# Substitutions in an antibody Fv modelled against an archaeal transcription elongation factor

The target was a transcription elongation factor from unclassified Candidatus Bathyarchaeota.

Target sequence: MGRKRQKVVKIIKKKLPDQYLCPNCGMNTVGIVLHPNEGLARIICSNCSLKQQFPVPENTGPVDAYCIFVDKYYGAQEPPKQ

Starting Fv, numbered sequentially along each chain: VH: EVKLLESGPGLVQPSQTLSLTCTVSGFSLTSYDVSWVRQPPGKGLEWIAAIDIFGNTFYNSALKSRLSINRDTSKSQVFLKMNSLQTEDTAIYFCTRGEPVSDLAYWGPGTMVTVSS VL: DIQMTQSPPSLSASLGDKVTITCQASQDIYEELAWYQQKPGKAPRQLIRYTSKLDLGTPSRFSGSGSGRDFSFSISNVASEDIASYYCLQEYIGDTFGAGTKLEIK

Predicted structure:
Amino acid sequence: MGRKRQKVVKIIKKKLPDQYLCPNCGMNTVGIVLHPNEGLARIICSNCSLKQQFPVPENTGPVDAYCIFVDKYYGAQEPPKQ
Amino acid sequence: EVKLLESGPGLVQPSQTLSLTCTVSGFSLTSYDVSWVRQPPGKGLEWIAAIDIFGNTFYNSALKSRLSINRDTSKSQVFLKMNSLQTEDTAIYFCTRGEPVSDLAYWGPGTMVTVSS
Amino acid sequence: DIQMTQSPPSLSASLGDKVTITCQASQDIYEELAWYQQKPGKAPRQLIRYTSKLDLGTPSRFSGSGSGRDFSFSISNVASEDIASYYCLQEYIGDTFGAGTKLEIK
Repeated sequence: MGRKRQKVVKIIKKKLPDQYLCPNCGMNTVGIVLHPNEGLARIICSNCSLKQQFPVPENTGPVDAYCIFVDKYYGAQEPPKQ
Repeated sequence: EVKLLESGPGLVQPSQTLSLTCTVSGFSLTSYDVSWVRQPPGKGLEWIAAIDIFGNTFYNSALKSRLSINRDTSKSQVFLKMNSLQTEDTAIYFCTRGEPVSDLAYWGPGTMVTVSS
Repeated sequence: DIQMTQSPPSLSASLGDKVTITCQASQDIYEELAWYQQKPGKAPRQLIRYTSKLDLGTPSRFSGSGSGRDFSFSISNVASEDIASYYCLQEYIGDTFGAGTKLEIK
């Protein structure tokens, strides 16, 4: 409970660098935005404007959020994730 | 205290270029996306362009060849240009701010642009 | 590009009625849909996001539902201040408004 100068700073990353393959347009232009205070992630494709938000577990990283997105995008036909 | 305010020429002639400015306050352009939406008199809303926190641009596909969106983050301004104006481009033009979970959350009052000879 | 078909283009209601407006997307947009109210001479106001999440200050008599391609917006107990045009917006790929629905009160 110590009193540090500034302890709780809500760090909200709006968008990570475009690194991921977009399943809609095929370009490597998907960025992941994490909203840990809301338990959400949102993907944004800077090429085709695909956007989708979805719940993610606590401490989910960008790669895991992207995998959750890909699973949702392909639905019931998606192969099992390892 | 989030505010957006559009400014523009009011009246323009066909074939000219429209230049609009959205001046924002109460937030940084590096933290929130800004979009443009237009509405012809008596008609519906049409989304036309956006610029995200990193400066990536997005355009309505039907208008893309005539549009350019840019910003000056130090002046808190977003700019829209539209080339080759025609009378059907007559509309109220709104700028809007997004939020993490929605694209068009806050709206300016709009500015009327009339394209007429 | 995603097309949004909004129905009806207009409707007339009595005070206290329940009205329902629909939007149909040309492809699956999951839950990435919002609803806007625009009163005459004013800028639009977001009422609902993510299909059914009421924005702060939206009265509880407004509701949204649906998923995939088919979405509904309802006003229970219509009041005179509900005279407006209403628009859906898909946010899944780009942004596309429905054509709008004008609500009049008899």

All structures and binding outcomes here are predictions from modelled interfaces, not measurements.

## Trial 1: light-chain Y30→F and I93→L

With light-chain Y30→F and I93→L, the Fv was predicted to bind more tightly than the starting design. In CDR-L1, Y30 had rested against target Q52, whereas F30 met the helical K72. In CDR-L3, L93 kept isoleucine's contact with target L50 and added C48, suggesting a better fit to this nonpolar patch. Neither substitution could be credited alone, and the pair became the running best.

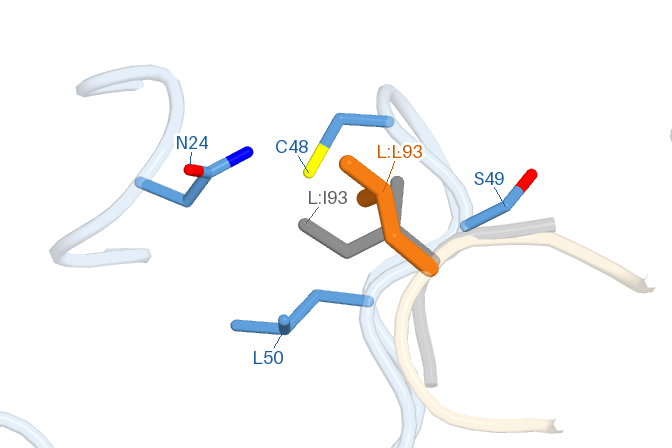
Light-chain I93→L beside target C48 and L50, with the old side chain gray, the new one orange and target residues blue. Each close-up shows one of several predicted models, with close polar atoms joined by dashes; only those that persist from model to model count as bonds in the text.

## Trial 2: light-chain Y92→S and L93→K

Light-chain Y92→S with L93→K was predicted to bind more weakly than the running best. S92 preserved the backbone hydrogen bond to target K51 but lost the ring's contact with L50, while K93 only grazed target C48 and L50. Uncovering this patch probably outweighed contacts gained elsewhere, and both were dropped.

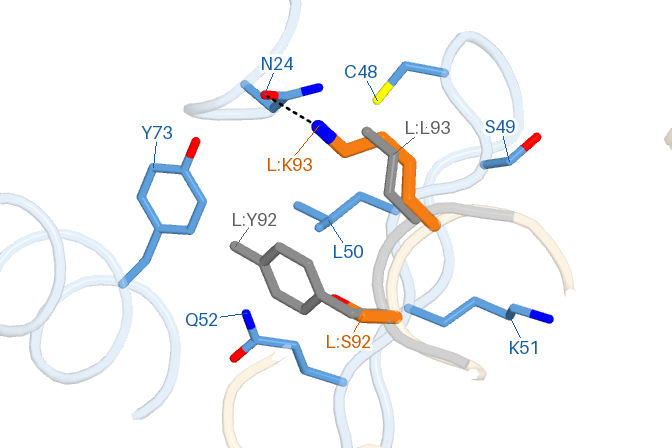
Light-chain Y92→S and L93→K near target C48, L50 and K51.

## Trial 3: heavy-chain F58→L and D103→E

Heavy-chain F58→L and D103→E were together predicted to be harmful. In CDR-H2, leucine retained phenylalanine's contact with target S49 but lost S46. In CDR-H3, glutamate preserved the salt bridges to target R42 and K51. The lost ring was a plausible cause, although the longer acid may also have fitted less well. Neither was kept.

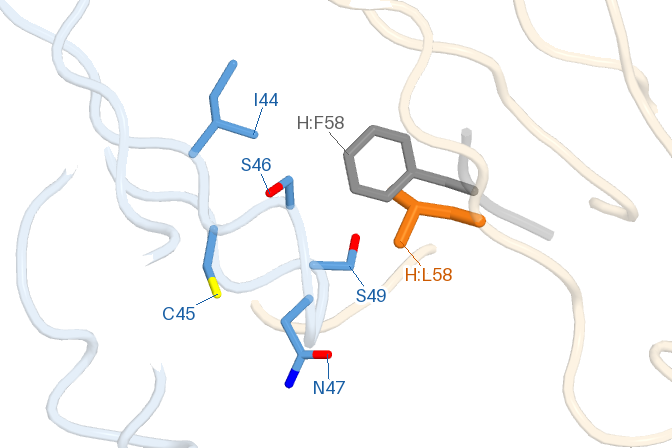
Heavy-chain F58→L near target S46 and S49.

## Trial 4: heavy-chain V101→L

Heavy-chain V101→L was predicted to be helpful. Valine in CDR-H3 had touched target L40 and Q53. Leucine kept the Q53 contact and backbone hydrogen bond, and exchanged L40 for H35 and R42. Light-chain E91 also gained a backbone hydrogen bond to target K51. Greater reach seemed to suit this site, and L101 joined the running best.

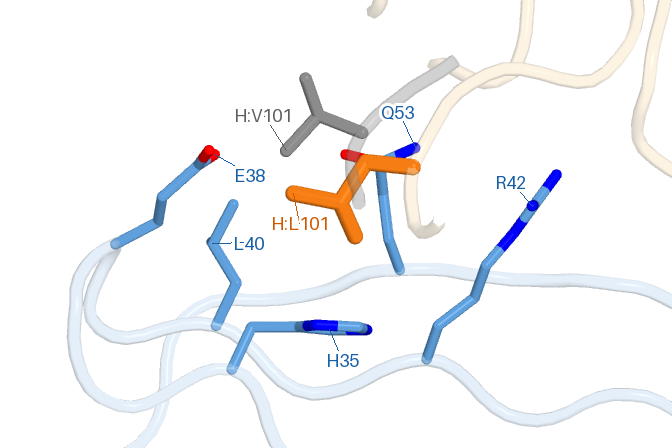
Heavy-chain V101→L among target H35, L40, R42 and Q53.

## Trial 5: heavy-chain D52→N and D103→G, light-chain Y50→F and Y92→F

Combining heavy-chain D52→N and D103→G with light-chain Y50→F and Y92→F gave weaker predicted binding. Heavy-chain position 52 lost a marginal contact with target S46, and G103 forfeited the salt bridges to R42 and K51. Light-chain F50, lacking a hydroxyl, lost its hydrogen bond to the target Q53 backbone, while F92 kept L50 and traded Q52 for Y73. The lost polar bonds probably mattered, and the set was discarded.

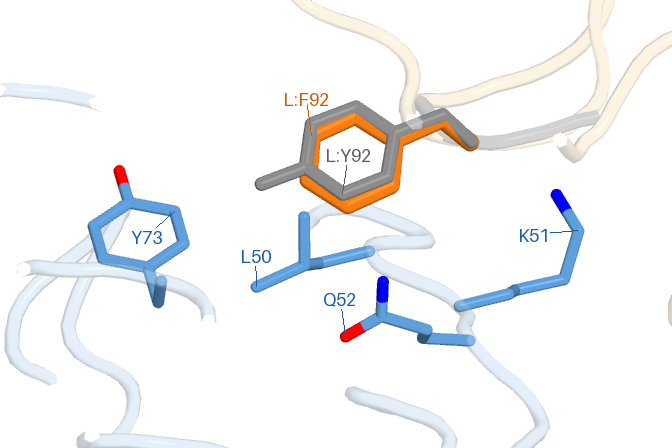
Light-chain Y92→F near target L50, Q52 and Y73.

## Trial 6: light-chain L93→D

Light-chain L93→D was predicted to bind far more weakly and was rejected. Leucine had covered target C48 and L50, but the variant could not be placed reliably, so its contacts were unknown. Burying a carboxylate against nonpolar groups would strip away its water with little in return, a likely explanation.

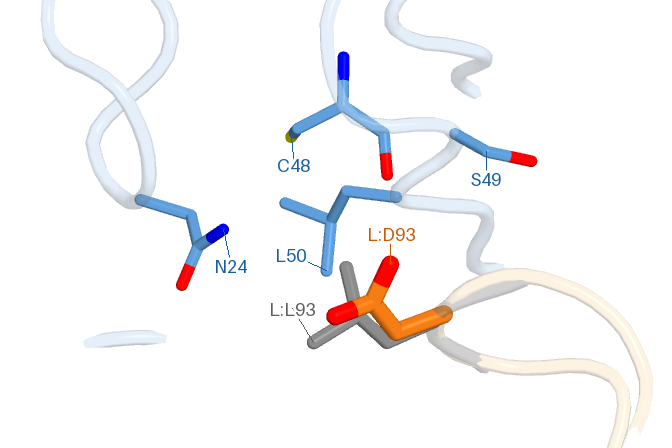
Light-chain L93→D, overlaid on the earlier design's pose, beside target C48 and L50.

## Trial 7: heavy-chain S31→D and N56→Q, light-chain D28→M and E32→Q

Heavy-chain S31→D and N56→Q, with light-chain D28→M and E32→Q, were predicted to tighten binding. In CDR-H1, previously unengaged position 31 formed a salt bridge with target K14. Heavy-chain Q56 reached target L16 and hydrogen-bonded to S46, which asparagine had only brushed. Light-chain M28 came lightly against target A76, and Q32, whose amide can donate hydrogen bonds, engaged the target backbone at K51 as well as Q53.

Elsewhere, heavy-chain D33 paired with target R42 and heavy-chain F54 gained L16 and V33, although heavy-chain L101 left H35 and R42. The broader interface may explain the gain, and all four substitutions were carried forward.

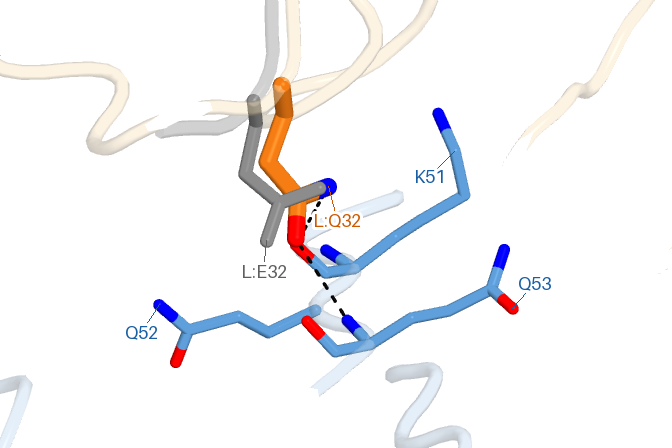
Light-chain E32→Q beside target K51, Q52 and Q53.

## Trial 8: light-chain L93→N

Light-chain L93→N was predicted to be very harmful and was not retained. Asparagine still touched target L50 but lost C48, and the distant salt bridge between heavy-chain D31 and target K14 disappeared. Since asparagine is neutral and near leucine in size, polarity even without charge appeared unwelcome here.

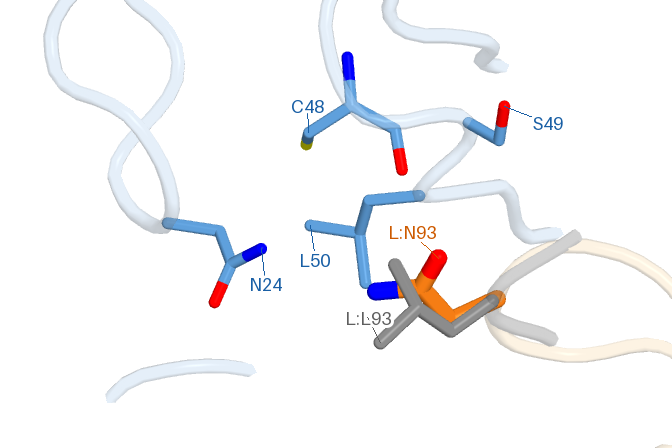
Light-chain L93→N near target C48 and L50.

## Trial 9: light-chain Q32→L

Light-chain Q32→L was predicted to be harmless, with binding about unchanged. Leucine stayed against target Q52 but gave up the hydrogen bonds to the K51 and Q53 backbone. Those bonds may have done little more than repay the cost of burying an amide. The running best kept Q32.

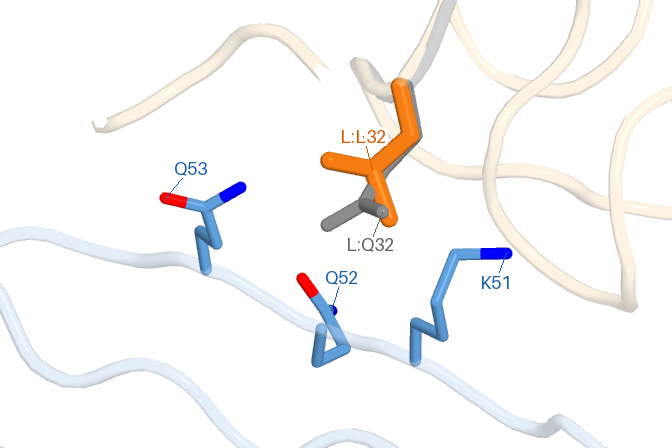
Light-chain Q32→L alongside target K51, Q52 and Q53.

## Trial 10: heavy-chain D33→N and S102→P

The Fv carrying heavy-chain D33→N and S102→P was predicted to bind much more weakly. Neutral N33 lost the salt bridge to target R42, although heavy-chain E99 formed one instead. P102 lost serine's faint contact with target Q53 and may have constrained CDR-H3. Either could have been responsible, and both were dropped.

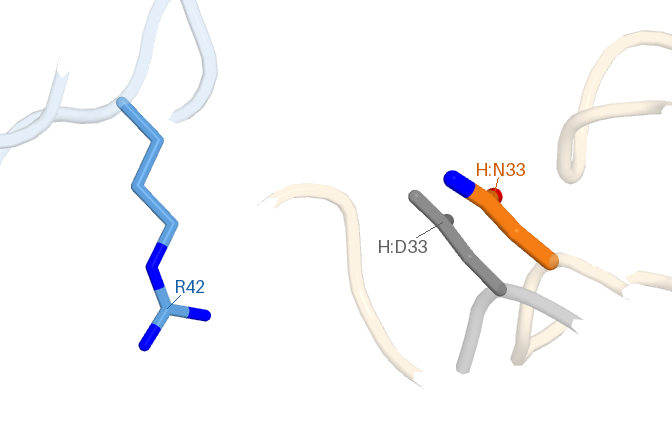
Heavy-chain D33→N near target R42.

## Trial 11: heavy-chain L101→W

Heavy-chain L101→W left predicted binding about the same. Tryptophan preserved the contacts with target L40 and Q53 and extended to target F54 and P55, while light-chain E91 lost its backbone hydrogen bond to target K51. The site seemed to accept extra bulk without rewarding it, so L101 stayed.

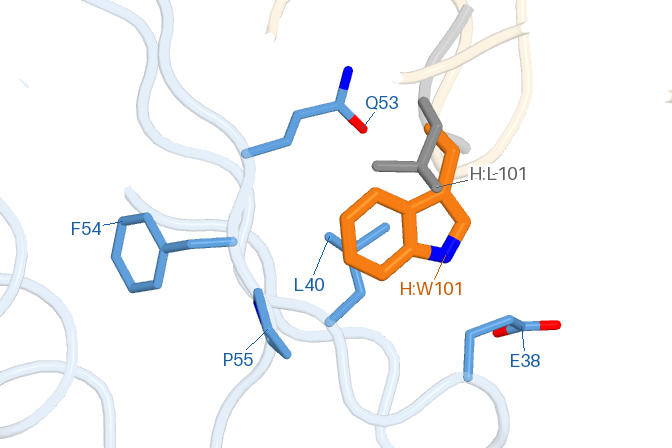
Heavy-chain L101→W near target L40, Q53, F54 and P55.

## Trial 12: heavy-chain Q56→N and L101→T, light-chain F30→Y and L93→I

Heavy-chain Q56→N and L101→T, with light-chain F30→Y and L93→I, were predicted to weaken binding greatly. Heavy-chain N56 lost target L16 and the hydrogen bond to S46, and T101 scarcely reached L40 and Q53. Light-chain Y30 kept target A76 but lost Q52 and K72, while I93 lost C48. The losses probably added up, and the set was rejected.

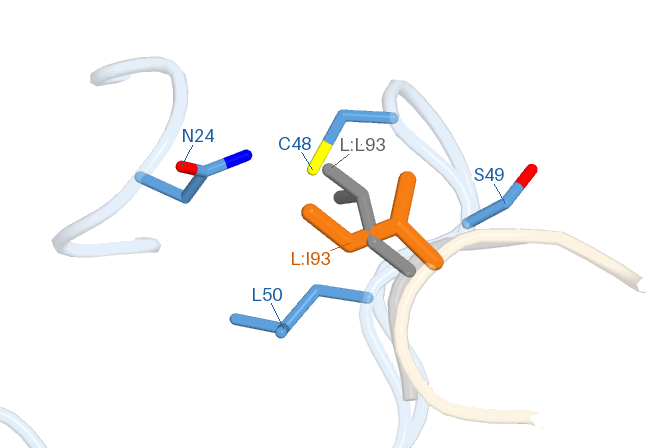
Light-chain L93→I beside target C48 and L50.

## Trial 13: heavy-chain D33→N, light-chain F30→S, Y92→V and L93→T

Much weaker binding was predicted for heavy-chain D33→N with light-chain F30→S, Y92→V and L93→T. Heavy-chain N33 again lost the salt bridge to target R42. Light-chain S30 made no lasting contact, V92 kept only its backbone bond to target K51, and T93 merely skimmed C48 and L50. The smaller side chains probably left too much surface uncovered, and none was kept.

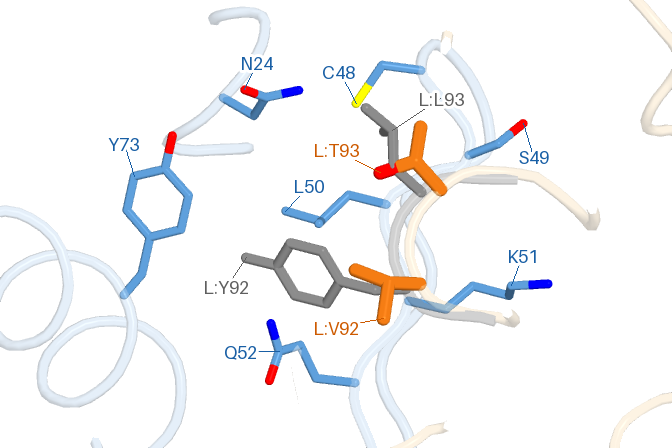
Light-chain Y92→V and L93→T near target C48, L50 and K51.

## Trial 14: heavy-chain L101→S and D103→L, light-chain Y92→F and D95→E

Heavy-chain L101→S and D103→L, together with light-chain Y92→F and D95→E, were predicted to be strongly harmful. Heavy-chain S101 largely withdrew from target L40 and Q53, and L103 lost the salt bridge to K51. Light-chain F92 kept target L50 and added Q52 and Y73, while E95 preserved its own salt bridge to K51. The heavy-chain losses were thus the likelier cause, and all four were discarded.

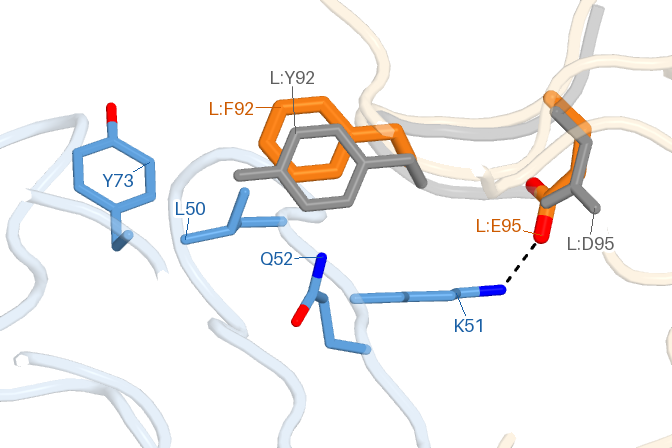
Light-chain Y92→F and D95→E near target L50, K51, Q52 and Y73.

## Trial 15: heavy-chain D103→L

Heavy-chain D103→L alone was predicted to bind far more weakly. Leucine made no stable contact in place of the salt bridge to target K51, and other contacts, including heavy-chain D31 with target K14, vanished. This suggested that the acid helped anchor the whole interface, and that its loss could have accounted for trial 14. D103 was retained.

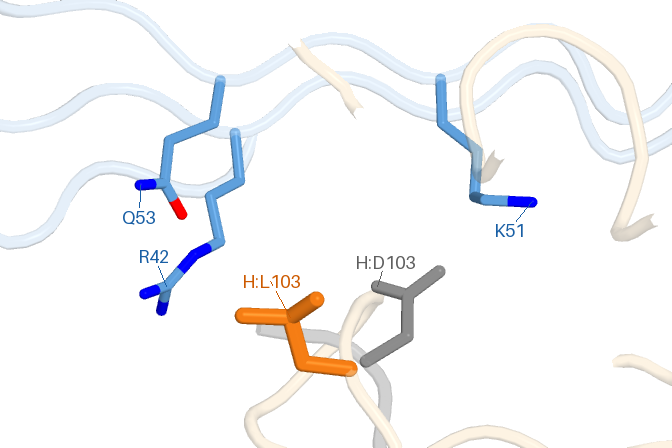
Heavy-chain D103→L near target R42, K51 and Q53.

## Trial 16: heavy-chain P100→A and light-chain G94→D

Heavy-chain P100→A with light-chain G94→D was predicted to be very harmful. Heavy-chain A100 met target R42 and I44, where proline had only grazed L40 and Q53. Light-chain D94 kept glycine's backbone bonds to target S49 and K51 and added a hydrogen bond to S49. These local gains did not explain the outcome. Altered loop geometry might, since heavy-chain D33 lost target R42 and heavy-chain F54 lost K14 and V33. Neither substitution was kept.

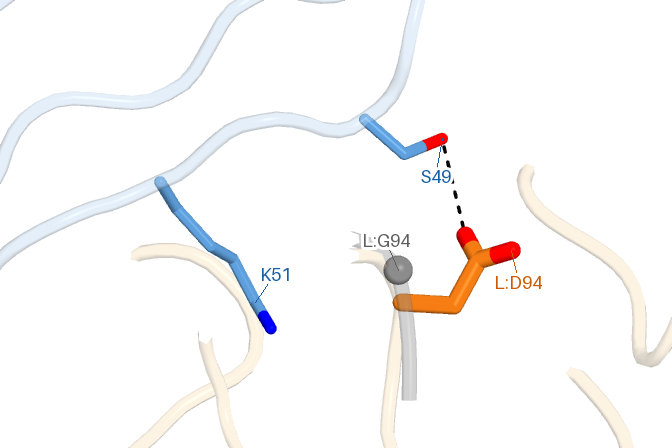
Light-chain G94→D beside target S49 and K51.

## What the target wants from a binder

The overall best came from trial 7 and was predicted to bind far more tightly than the start, with a confidently modelled interface. It carried heavy-chain S31→D, N56→Q and V101→L, and light-chain D28→M, Y30→F, E32→Q and I93→L.

Final sequence: VH: EVKLLESGPGLVQPSQTLSLTCTVSGFSLTDYDVSWVRQPPGKGLEWIAAIDIFGQTFYNSALKSRLSINRDTSKSQVFLKMNSLQTEDTAIYFCTRGEPLSDLAYWGPGTMVTVSS VL: DIQMTQSPPSLSASLGDKVTITCQASQMIFEQLAWYQQKPGKAPRQLIRYTSKLDLGTPSRFSGSGSGRDFSFSISNVASEDIASYYCLQEYLGDTFGAGTKLEIK

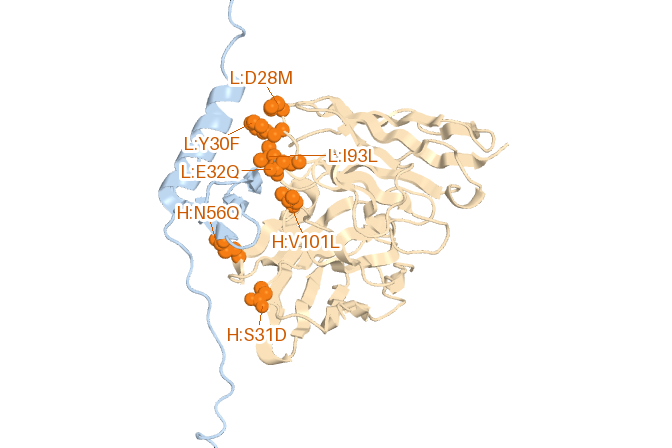
The final complex, with the target pale blue, the binder pale orange and side chains that differ from the start as orange spheres.

The predictions favored backbone pairing between CDR-L3 and the target strand at S49 and K51, supported by acids facing the target's basic residues. Heavy-chain D103 and light-chain D95 met target K51, while heavy-chain D33 and D31 met R42 and K14, respectively. Only D103 was tested alone.

They also favored leucine at light-chain 93, over target C48 and L50, and a large nonpolar residue at heavy-chain 101, over L40 and Q53. Light-chain 32 accepted glutamine or leucine. Less directly, they supported heavy-chain Q56 and aromatic rings at light-chain 30 and 92 and heavy-chain 58, with heavy-chain F54 covering the target's K14–P17 loop.

The clearest things to avoid were polar or charged residues at light-chain 93 and loss of the acid at heavy-chain 103. Combined substitutions also cautioned against neutralizing heavy-chain D33, shrinking side chains that covered the target, and altering glycine or proline in the CDR3 loops.